# Antibody Fv variants against ClpS

The target was the ATP-dependent Clp protease adaptor ClpS from Bacteroidota.

Target sequence: MNTTEPYKAESEEADLLVADGNRYQLVVWNDEVNTFQWVIETLIEVCGHTPEQAEQSAMIIHTKGKYAVKEGAYNVLKSMRDTIVERGINATIEELSEK

Starting Fv (heavy chain H: and light chain L:, each numbered sequentially): VH: EVQLVQSGAEVKKPGSSVKVSCKASGGTSRDLTISWVRQAPGQGLEWMGVILPGYGLTNYAQKFQGRVTITADESTSTAYMELSSLRSEDTAVYYCAREGHSRNPQDSWGQGTLVTVSS VL: NFMLTQPHSVSESPGKTVTISCTRSSGSIREMFVQWYQQRPGSAPTTVIYEDNKRISGVPDRFSGSIDSSSNSASLTISGLKTEDEADYYCQSMDTSVLDDVFGGGTKLTVL

A model of the two together, with the target as the first chain:
């Protein structure tokens, strides 16, 4: 079976987003609805956290209210953010202005 | 509301250990996040670590890693902080505090436990 | 690792406004929420501001928190200053690189 999606003329926007590199953070926010375990599972499945990373991240989110769980290019983080939000977890993408 | 009552003041020699207790009343032990913070005389606050007993998790300040152990007994609603290899610089008031969270952001603090390390 | 730097002391007259700064030495102040603690002499600290700018229940409206990204700092502002506001104030945020909570050095507020 040979199906290919045509490459679209969105290359200028995609090039610009690729040129930004790893200058963004994916931030997950605490809420009163999601269980500790659901946040852990989401971080493993969507962000590629190890179980230990996900547990520490969930602890930080729960106790401190937010945590930057991934750094990367905007397009990559947007895909992750959209998936996390579909699971009912509050997430945003934020610029890394300075280190 | 959660009330935190700590064990009494202690005088210790250098090289020994101290274990301070923090008993919570009026709350549930499974959701009881307890932090430990110390304050040397005339000095500021210094974070030591946290325990989340309902999740089996602890996190220690890097400065105290290897010297501090934080535990909890859910059946008695009591948290413990043990600090080993005591030095005179460890003379401080040690506080336990119940961490707030988004649903109940109010914190509660114990009365403090003075630990004096002197020869 | 970062530090949170506060002025050692501030003073102001009753009815006036005071602002206590909390400057983060490296990395962004917006990385994690800032909390503010009040400690009266002889007492344990208590939180007055959480999540940058939210007041704990029972804390008067005259207490407010803010973040300034351009100066990489947080501020606690107390308007309508009262003598009972005389206390030590600490800011706090988490250093996620080593998973430590970091307190500022503390600011003694005197109400003259």
């Amino acid at each position: 079976m040979n199906t290919t999606e045509p490459y679209k003329a969105e290359s200028e926007e995609a090039d610009l987003l690729v040129a930004d590199g790893n200058r963004y953070q994916l931030v997950v926010w605490n809420d009163e609805v999601n269980t500790f375990q659901w946040v852990i599972e989401t971080l493993i499945e969507v962000c590629g956290h190890t179980p230990e990373q996900a547990e520490q991240s969930a602890m930080i989110i729960h106790t401190k209210g937010k945590y930057a769980v991934k750094e990367g290019a905007y397009n990559v983080l947007k895909s992750m953010r959209d998936t996390i939000v579909e699971r009912g977890i509050n997430a945003t993408i934020e610029e890394l202005s300075e280190k | 509301e959660v009330q935190l009552v700590q064990s009494g003041a202690e005088v210790k020699k250098p090289g020994s250990s101290v274990k301070v207790s923090c008993k919570a009343s009026g709350g549930t032990s499974r959701d009881l996040t307890i932090s430990w913070v110390r304050q040397a005389p005339g000095q500021g606050l210094e974070w030591m670590g946290v325990i989340l007993p309902g999740y089996g998790l602890t996190n220690y300040a890097q400065k105290f890693q290897g010297r501090v152990t934080i535990t909890a007994d859910e059946s008695t609603s009591t948290a413990y902080m043990e600090l080993s290899s005591l030095r005179s610089e460890d003379t401080a008031v040690y506080y336990c505090a119940r961490e707030g969270h988004s649903r109940n952001p109010q914190d509660s603090w114990g009365q403090g436990t003075l630990v004096t390390v002197s020869s | 690792n970062f530090m949170l730097t506060q002025p050692h002391s501030v003073s102001e007259s009753p009815g006036k406004t005071v602002t206590i700064s909390c400057t983060r030495s490296s990395g962004s102040i917006r990385e994690m929420f800032v909390q503010w603690y009040q400690q009266r002499p002889g007492s344990a600290p208590t939180t007055v501001i959480y999540e940058d700018n939210k007041r704990i229940s029972g804390v008067p409206d005259r207490f407010s928190g803010s973040i300034d990204s351009s100066s990489n700092s947080a501020s606690l502002t107390i308007s309508g200053l009262k003598t009972e506001d005389e206390a030590d104030y600490y800011c706090q945020s988490m250093d996620t690189s080593v998973l430590d909570d970091v307190f500022g050095g503390g600011t003694k507020l005197t109400v003259l």

All structures and binding effects here were computed rather than measured, and confirming them would take experiments.

## 1. L:Met32→Asp

L:Met32, in CDR-L1, lay against target Ile60, Lys64 and Tyr67. With aspartate there, the variant was predicted to bind far more weakly than the starting design, which remained the template. No reliable pose emerged. A short, charged side chain probably could not replace methionine's nonpolar packing, even with a lysine nearby.

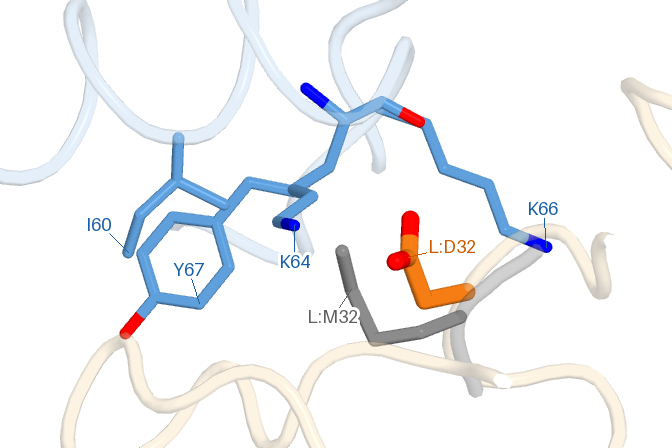
L:Met32→Asp laid onto the template's pose, with the old side chain gray, the new one orange and target Ile60, Lys64, Lys66 and Tyr67 blue. Only one of the repeated predictions is pictured each time, with dashes for its possible hydrogen bonds; the text goes by what most predictions agree on, which may be fewer bonds.

## 2. H:Tyr55→Leu

In CDR-H2, H:Tyr55 touched target Phe36. Predicted affinity was about the same with leucine, and the template was kept. Leucine met the same phenylalanine, suggesting that this contact needed hydrophobic surface more than an aromatic ring.

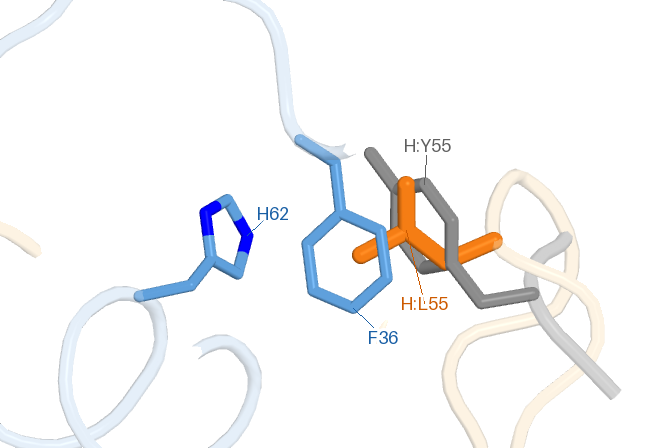
H:Tyr55→Leu beside target Phe36 and His62.

## 3. L:Thr96→Gly

L:Thr96 of CDR-L3 rested on target Tyr67. The glycine variant was much less likely to bind, by the model, and was set aside. Its placement on the target was uncertain. Removing the side chain may have both cost the tyrosine contact and loosened the loop.

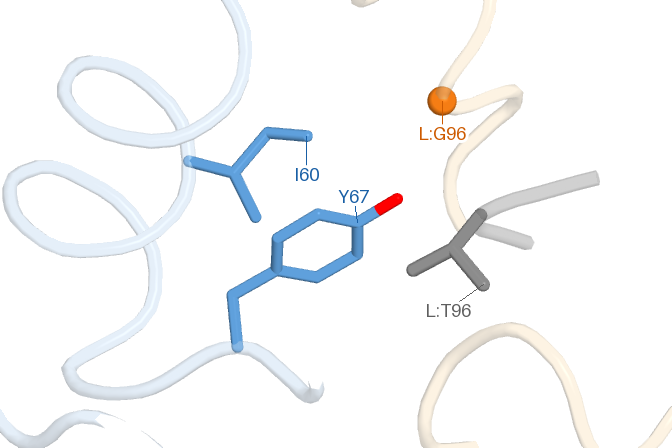
L:Thr96→Gly with target Ile60 and Tyr67.

## 4. L:Met32→Leu

Leucine replaced the CDR-L1 methionine that contacted target Ile60, Lys64 and Tyr67. Predicted binding was essentially unchanged, so the template kept methionine. Leucine reached target Ile60 and Lys64 but not Tyr67. Its similar size and nonpolar character apparently preserved the packing that mattered.

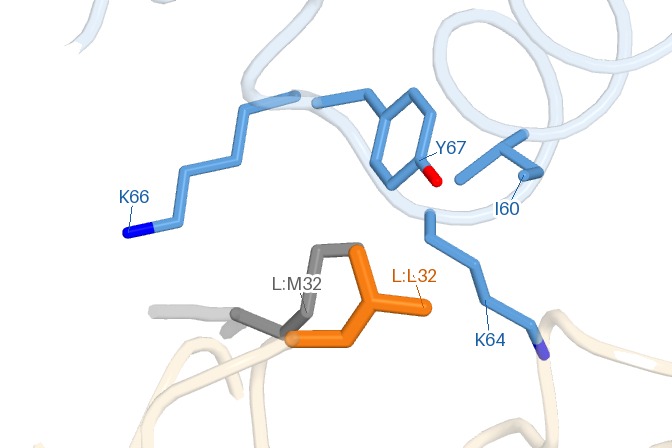
L:Met32→Leu near target Ile60, Lys64, Lys66 and Tyr67.

## 5. H:Leu52→Lys

H:Leu52, in CDR-H2, sat against Met59 and Thr63 on a target helix. Lysine was predicted to impair binding severely and was not retained. The model found no dependable arrangement for the complex, perhaps because burying a charge against this largely nonpolar patch was costly.

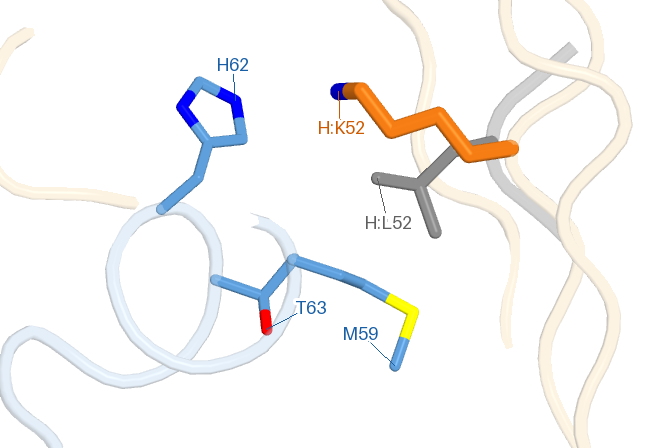
H:Leu52→Lys laid onto the template's pose, with target Met59, His62 and Thr63.

## 6. H:Leu57→Val, H:Asn59→Asp, H:Gly100→Ala and L:Asp101→Tyr

In CDR-H2, H:Leu57 contacted target Phe36, Glu55 and Met59, while H:Asn59 had no consistent partner. H:Gly100 of CDR-H3 grazed target Thr63, and L:Asp101 of CDR-L3 formed a salt bridge with target Lys64.

The variant was expected to be a far weaker binder, and the template stood. It could not be placed with confidence. Removing the salt bridge and shortening the leucine were plausible causes, but the four effects could not be separated.

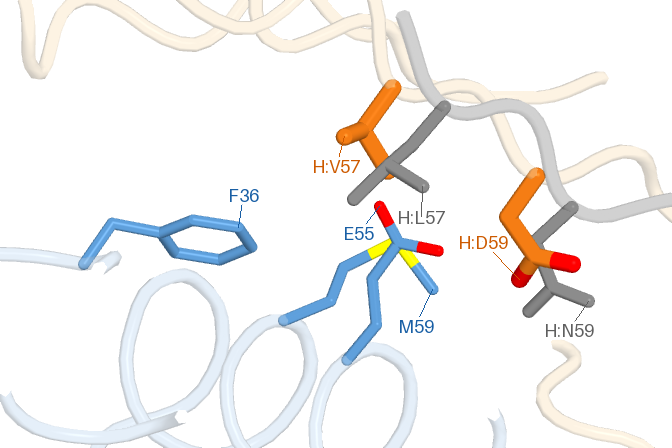
H:Leu57→Val and H:Asn59→Asp with target Phe36, Glu55 and Met59.

## 7. L:Met32→Tyr

This substitution put an aromatic ring where methionine met target Ile60, Lys64 and Tyr67. Predicted affinity was much lower, and methionine stayed. No trustworthy pose was obtained. Since leucine had been tolerated, tyrosine was probably too bulky or rigid for the space.

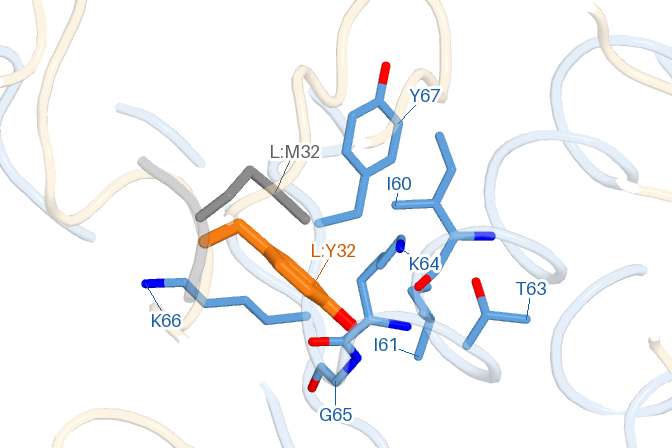
L:Met32→Tyr laid onto the template's pose, among target residues including Ile60, Lys64, Lys66 and Tyr67.

## 8. H:Ser102→Asp, H:Arg103→Ser, L:Arg30→Lys and L:Met32→Glu

In CDR-H3, H:Ser102 hydrogen-bonded to target Asn30, while H:Arg103 lay against target Glu32 and hydrogen-bonded to its backbone. In CDR-L1, L:Arg30 made a backbone hydrogen bond with target Lys66, and L:Met32 touched target Ile60, Lys64 and Tyr67.

Together, the substitutions were predicted to impair binding greatly, and none was kept. The binding geometry was unresolved. A charge at L:32 may have sufficed, as in variant 1, though the other changes could have contributed.

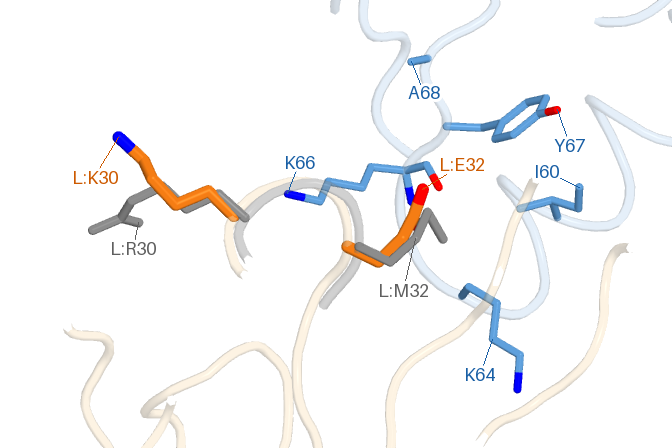
L:Met32→Glu and L:Arg30→Lys laid onto the template's pose, with target Ile60, Lys64, Lys66, Tyr67 and Ala68.

## 9. L:Met32→Lys

Lysine brought a positive charge to methionine's place beside target Ile60, Lys64 and Tyr67. By the model, this variant was far less likely to bind, leaving the template unchanged. It had no convincing pose. With both charges and a large ring disfavored, the position appeared to need a medium-sized nonpolar side chain.

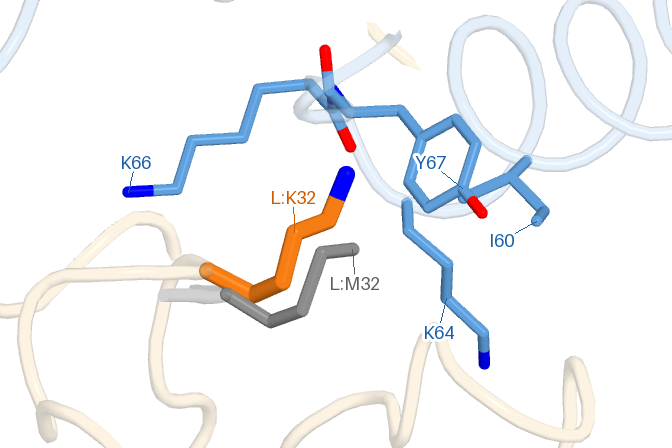
L:Met32→Lys laid onto the template's pose, near target Ile60, Lys64, Lys66 and Tyr67.

## 10. H:Arg103→Val

H:Arg103 of CDR-H3 engaged Glu32, in a target loop, through packing and a hydrogen bond to its backbone. The valine variant was predicted to bind more tightly and became the template.

Valine gave up the hydrogen bond but nestled against target Asp31 and Glu32. Elsewhere, H:Leu57 lost contact with target Met59. Although the target loop was acidic, a compact side chain may have fitted it better than a long, flexible arginine.

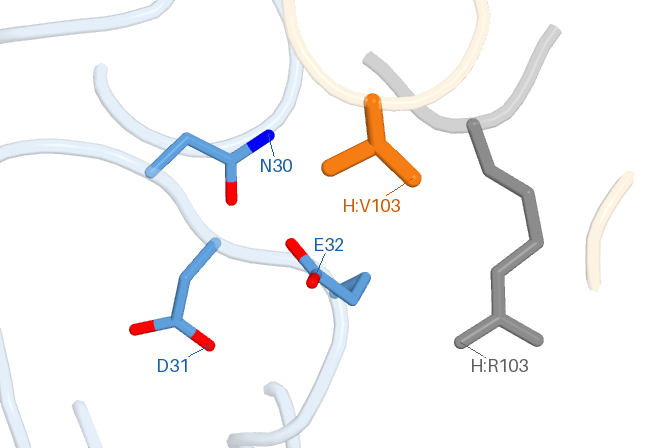
H:Arg103→Val beside target Asn30, Asp31 and Glu32.

## 11. L:Leu99→Val

In the new template, L:Leu99 of CDR-L3 touched Gln56 and Ile60 on the target helix. Predicted affinity was lower with valine, so leucine stayed. Valine reached both residues too, and the contacts did not explain the difference.

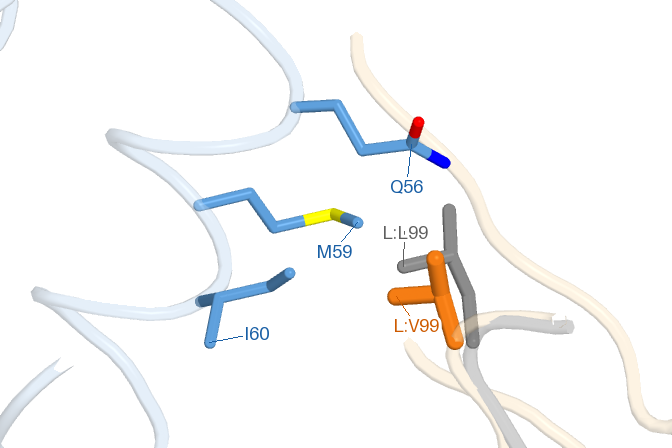
L:Leu99→Val with target Gln56, Met59 and Ile60.

## 12. L:Met94→Phe

L:Met94, also in CDR-L3, lay against target Ile60 and Lys64. Phenylalanine was predicted to improve binding greatly and was carried forward. It kept both partners, while H:Asn59 gained contact with target Met59. The broad, rigid ring probably covered the isoleucine and the lysine's hydrocarbon stem more fully.

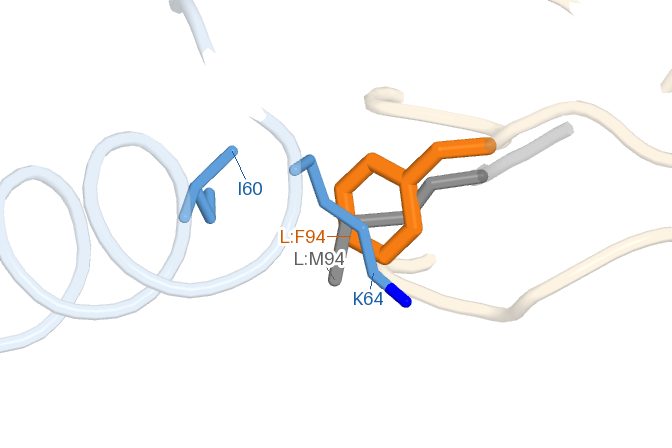
L:Met94→Phe beside target Ile60 and Lys64.

## 13. H:Ser29→Phe, H:Thr33→Ala, H:Gly100→Val and H:His101→Thr

In CDR-H1, H:Ser29 had no stable target contact, and H:Thr33 brushed target His62 and Thr63. In CDR-H3, H:Gly100 now lacked a consistent partner, and H:His101 only grazed target His62. The variant was expected to be a stronger binder, and all four substitutions entered the template.

H:Thr101 packed against target Lys64 and H:Ala33 skimmed target Thr63, while H:Phe29 and H:Val100 made no lasting contact. H:Leu52 added target Phe36 and His62, and H:Leu57 regained target Met59, but H:Ser102 lost its hydrogen bond to target Asn30. The heavy-chain loops may have settled more snugly, though no single substitution could be credited.

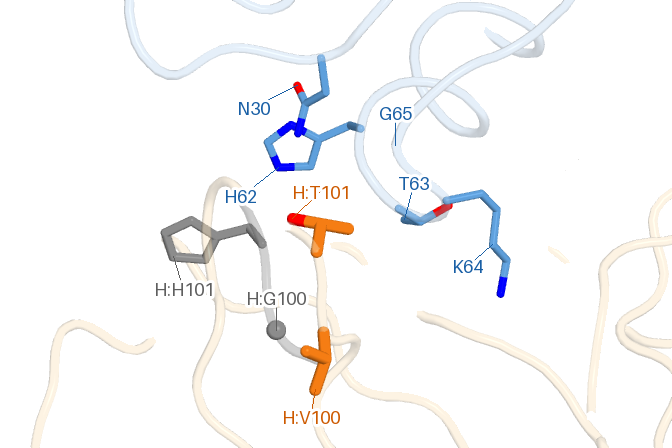
H:His101→Thr and H:Gly100→Val, with the old binder laid onto the new pose, near target Asn30, His62, Thr63, Lys64 and Gly65.

## 14. L:Asp101→Leu

L:Asp101 of CDR-L3 held a salt bridge with target Lys64. The leucine variant was predicted to bind more weakly and was dropped. Leucine still touched the lysine, but packing apparently could not make up for the lost charge pairing.

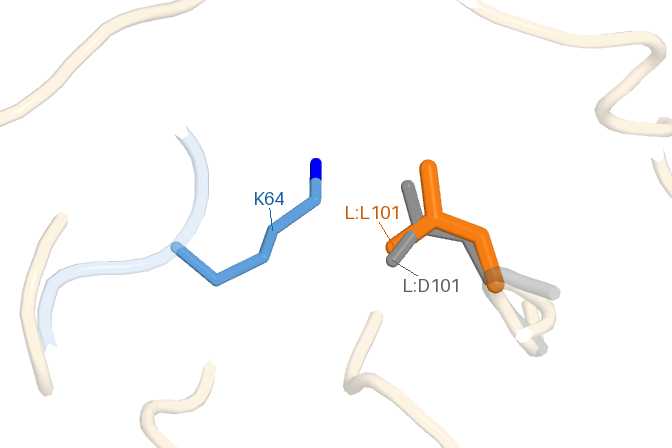
L:Asp101→Leu next to target Lys64.

## 15. H:Leu52→Ile, H:Asn59→Asp, H:Thr101→Glu and L:Phe33→Ile

In CDR-H2, H:Leu52 contacted target Phe36, Met59, His62 and Thr63, and H:Asn59 touched target Met59. H:Thr101 of CDR-H3 met target Lys64, while L:Phe33 of CDR-L1 covered target Trp29, Gly65 and Lys66. Predicted affinity was far lower for the combination, and the template was retained.

H:Ile52 and H:Asp59 kept their predecessors' partners. H:Glu101 lay against the like-charged target Glu32 instead of Lys64, and L:Ile33 no longer reached target Trp29. Elsewhere, H:Val103 lost target Asn30 and L:Met32 lost target Lys64. H:Asp31 gained a backbone hydrogen bond with target His62, and H:Ala33 and L:Asp101 gained packing against target Thr63 and Lys64, respectively. Charge repulsion and the lost aromatic contact were likely causes, though neither was tested alone.

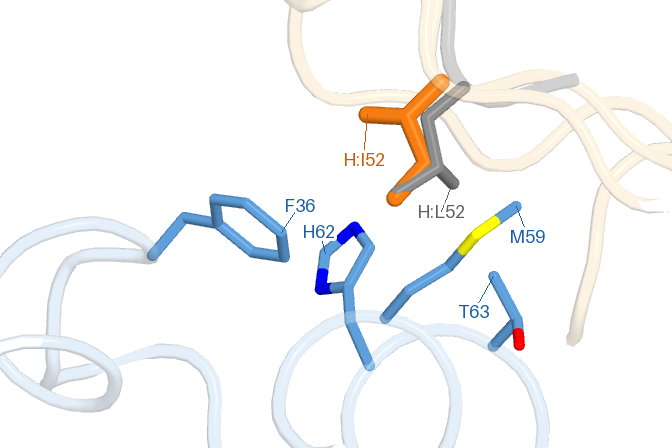
H:Leu52→Ile with target Phe36, Met59, His62 and Thr63.

## Final design

Variant 13 was the best overall and was predicted to bind far more tightly than the start. It carried H:Ser29→Phe, H:Thr33→Ala, H:Gly100→Val, H:His101→Thr, H:Arg103→Val and L:Met94→Phe, and its interface was modelled with confidence.

Final Fv: VH: EVQLVQSGAEVKKPGSSVKVSCKASGGTFRDLAISWVRQAPGQGLEWMGVILPGYGLTNYAQKFQGRVTITADESTSTAYMELSSLRSEDTAVYYCAREVTSVNPQDSWGQGTLVTVSS VL: NFMLTQPHSVSESPGKTVTISCTRSSGSIREMFVQWYQQRPGSAPTTVIYEDNKRISGVPDRFSGSIDSSSNSASLTISGLKTEDEADYYCQSFDTSVLDDVFGGGTKLTVL

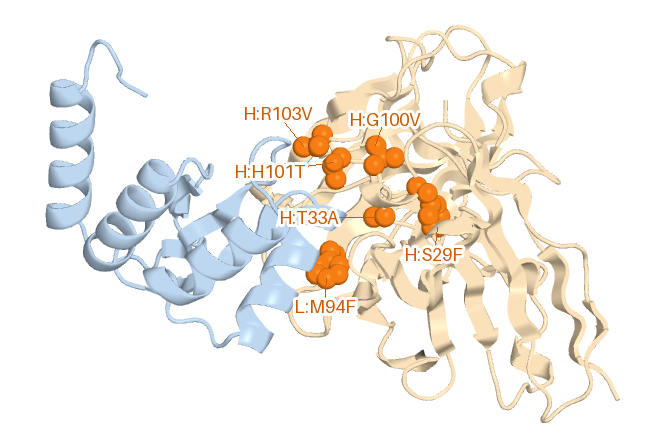
The whole final complex, with the target pale blue, the binder pale orange and side chains that differ from the start as orange spheres.

## What ClpS wanted from a binder

The predictions favored nonpolar packing around target Ile60 and Lys64, with phenylalanine at L:94, methionine or leucine at L:32, and leucine over valine at L:99. They also favored pairing that lysine's charge. L:Asp101 and H:Glu99 both formed salt bridges with it in the final model, though only the former was varied.

Target Phe36 and Met59 suited the hydrophobic face of CDR-H2, with leucines at H:52 and H:57 and tyrosine or leucine at H:55. The target loop from Asn30 to Glu32 preferred valine to arginine at H:103. L:Thr96 supplied the contact with target Tyr67. L:Phe33 against target Trp29 and H:Thr101 against target Lys64 also seemed useful, on evidence from combined substitutions only.

The predictions argued against a charge or a bulky ring at L:32, lysine at H:52, glycine at L:96 and removal of the acid at L:101. Less certainly, they disfavored an acid at H:101, close to target Glu32.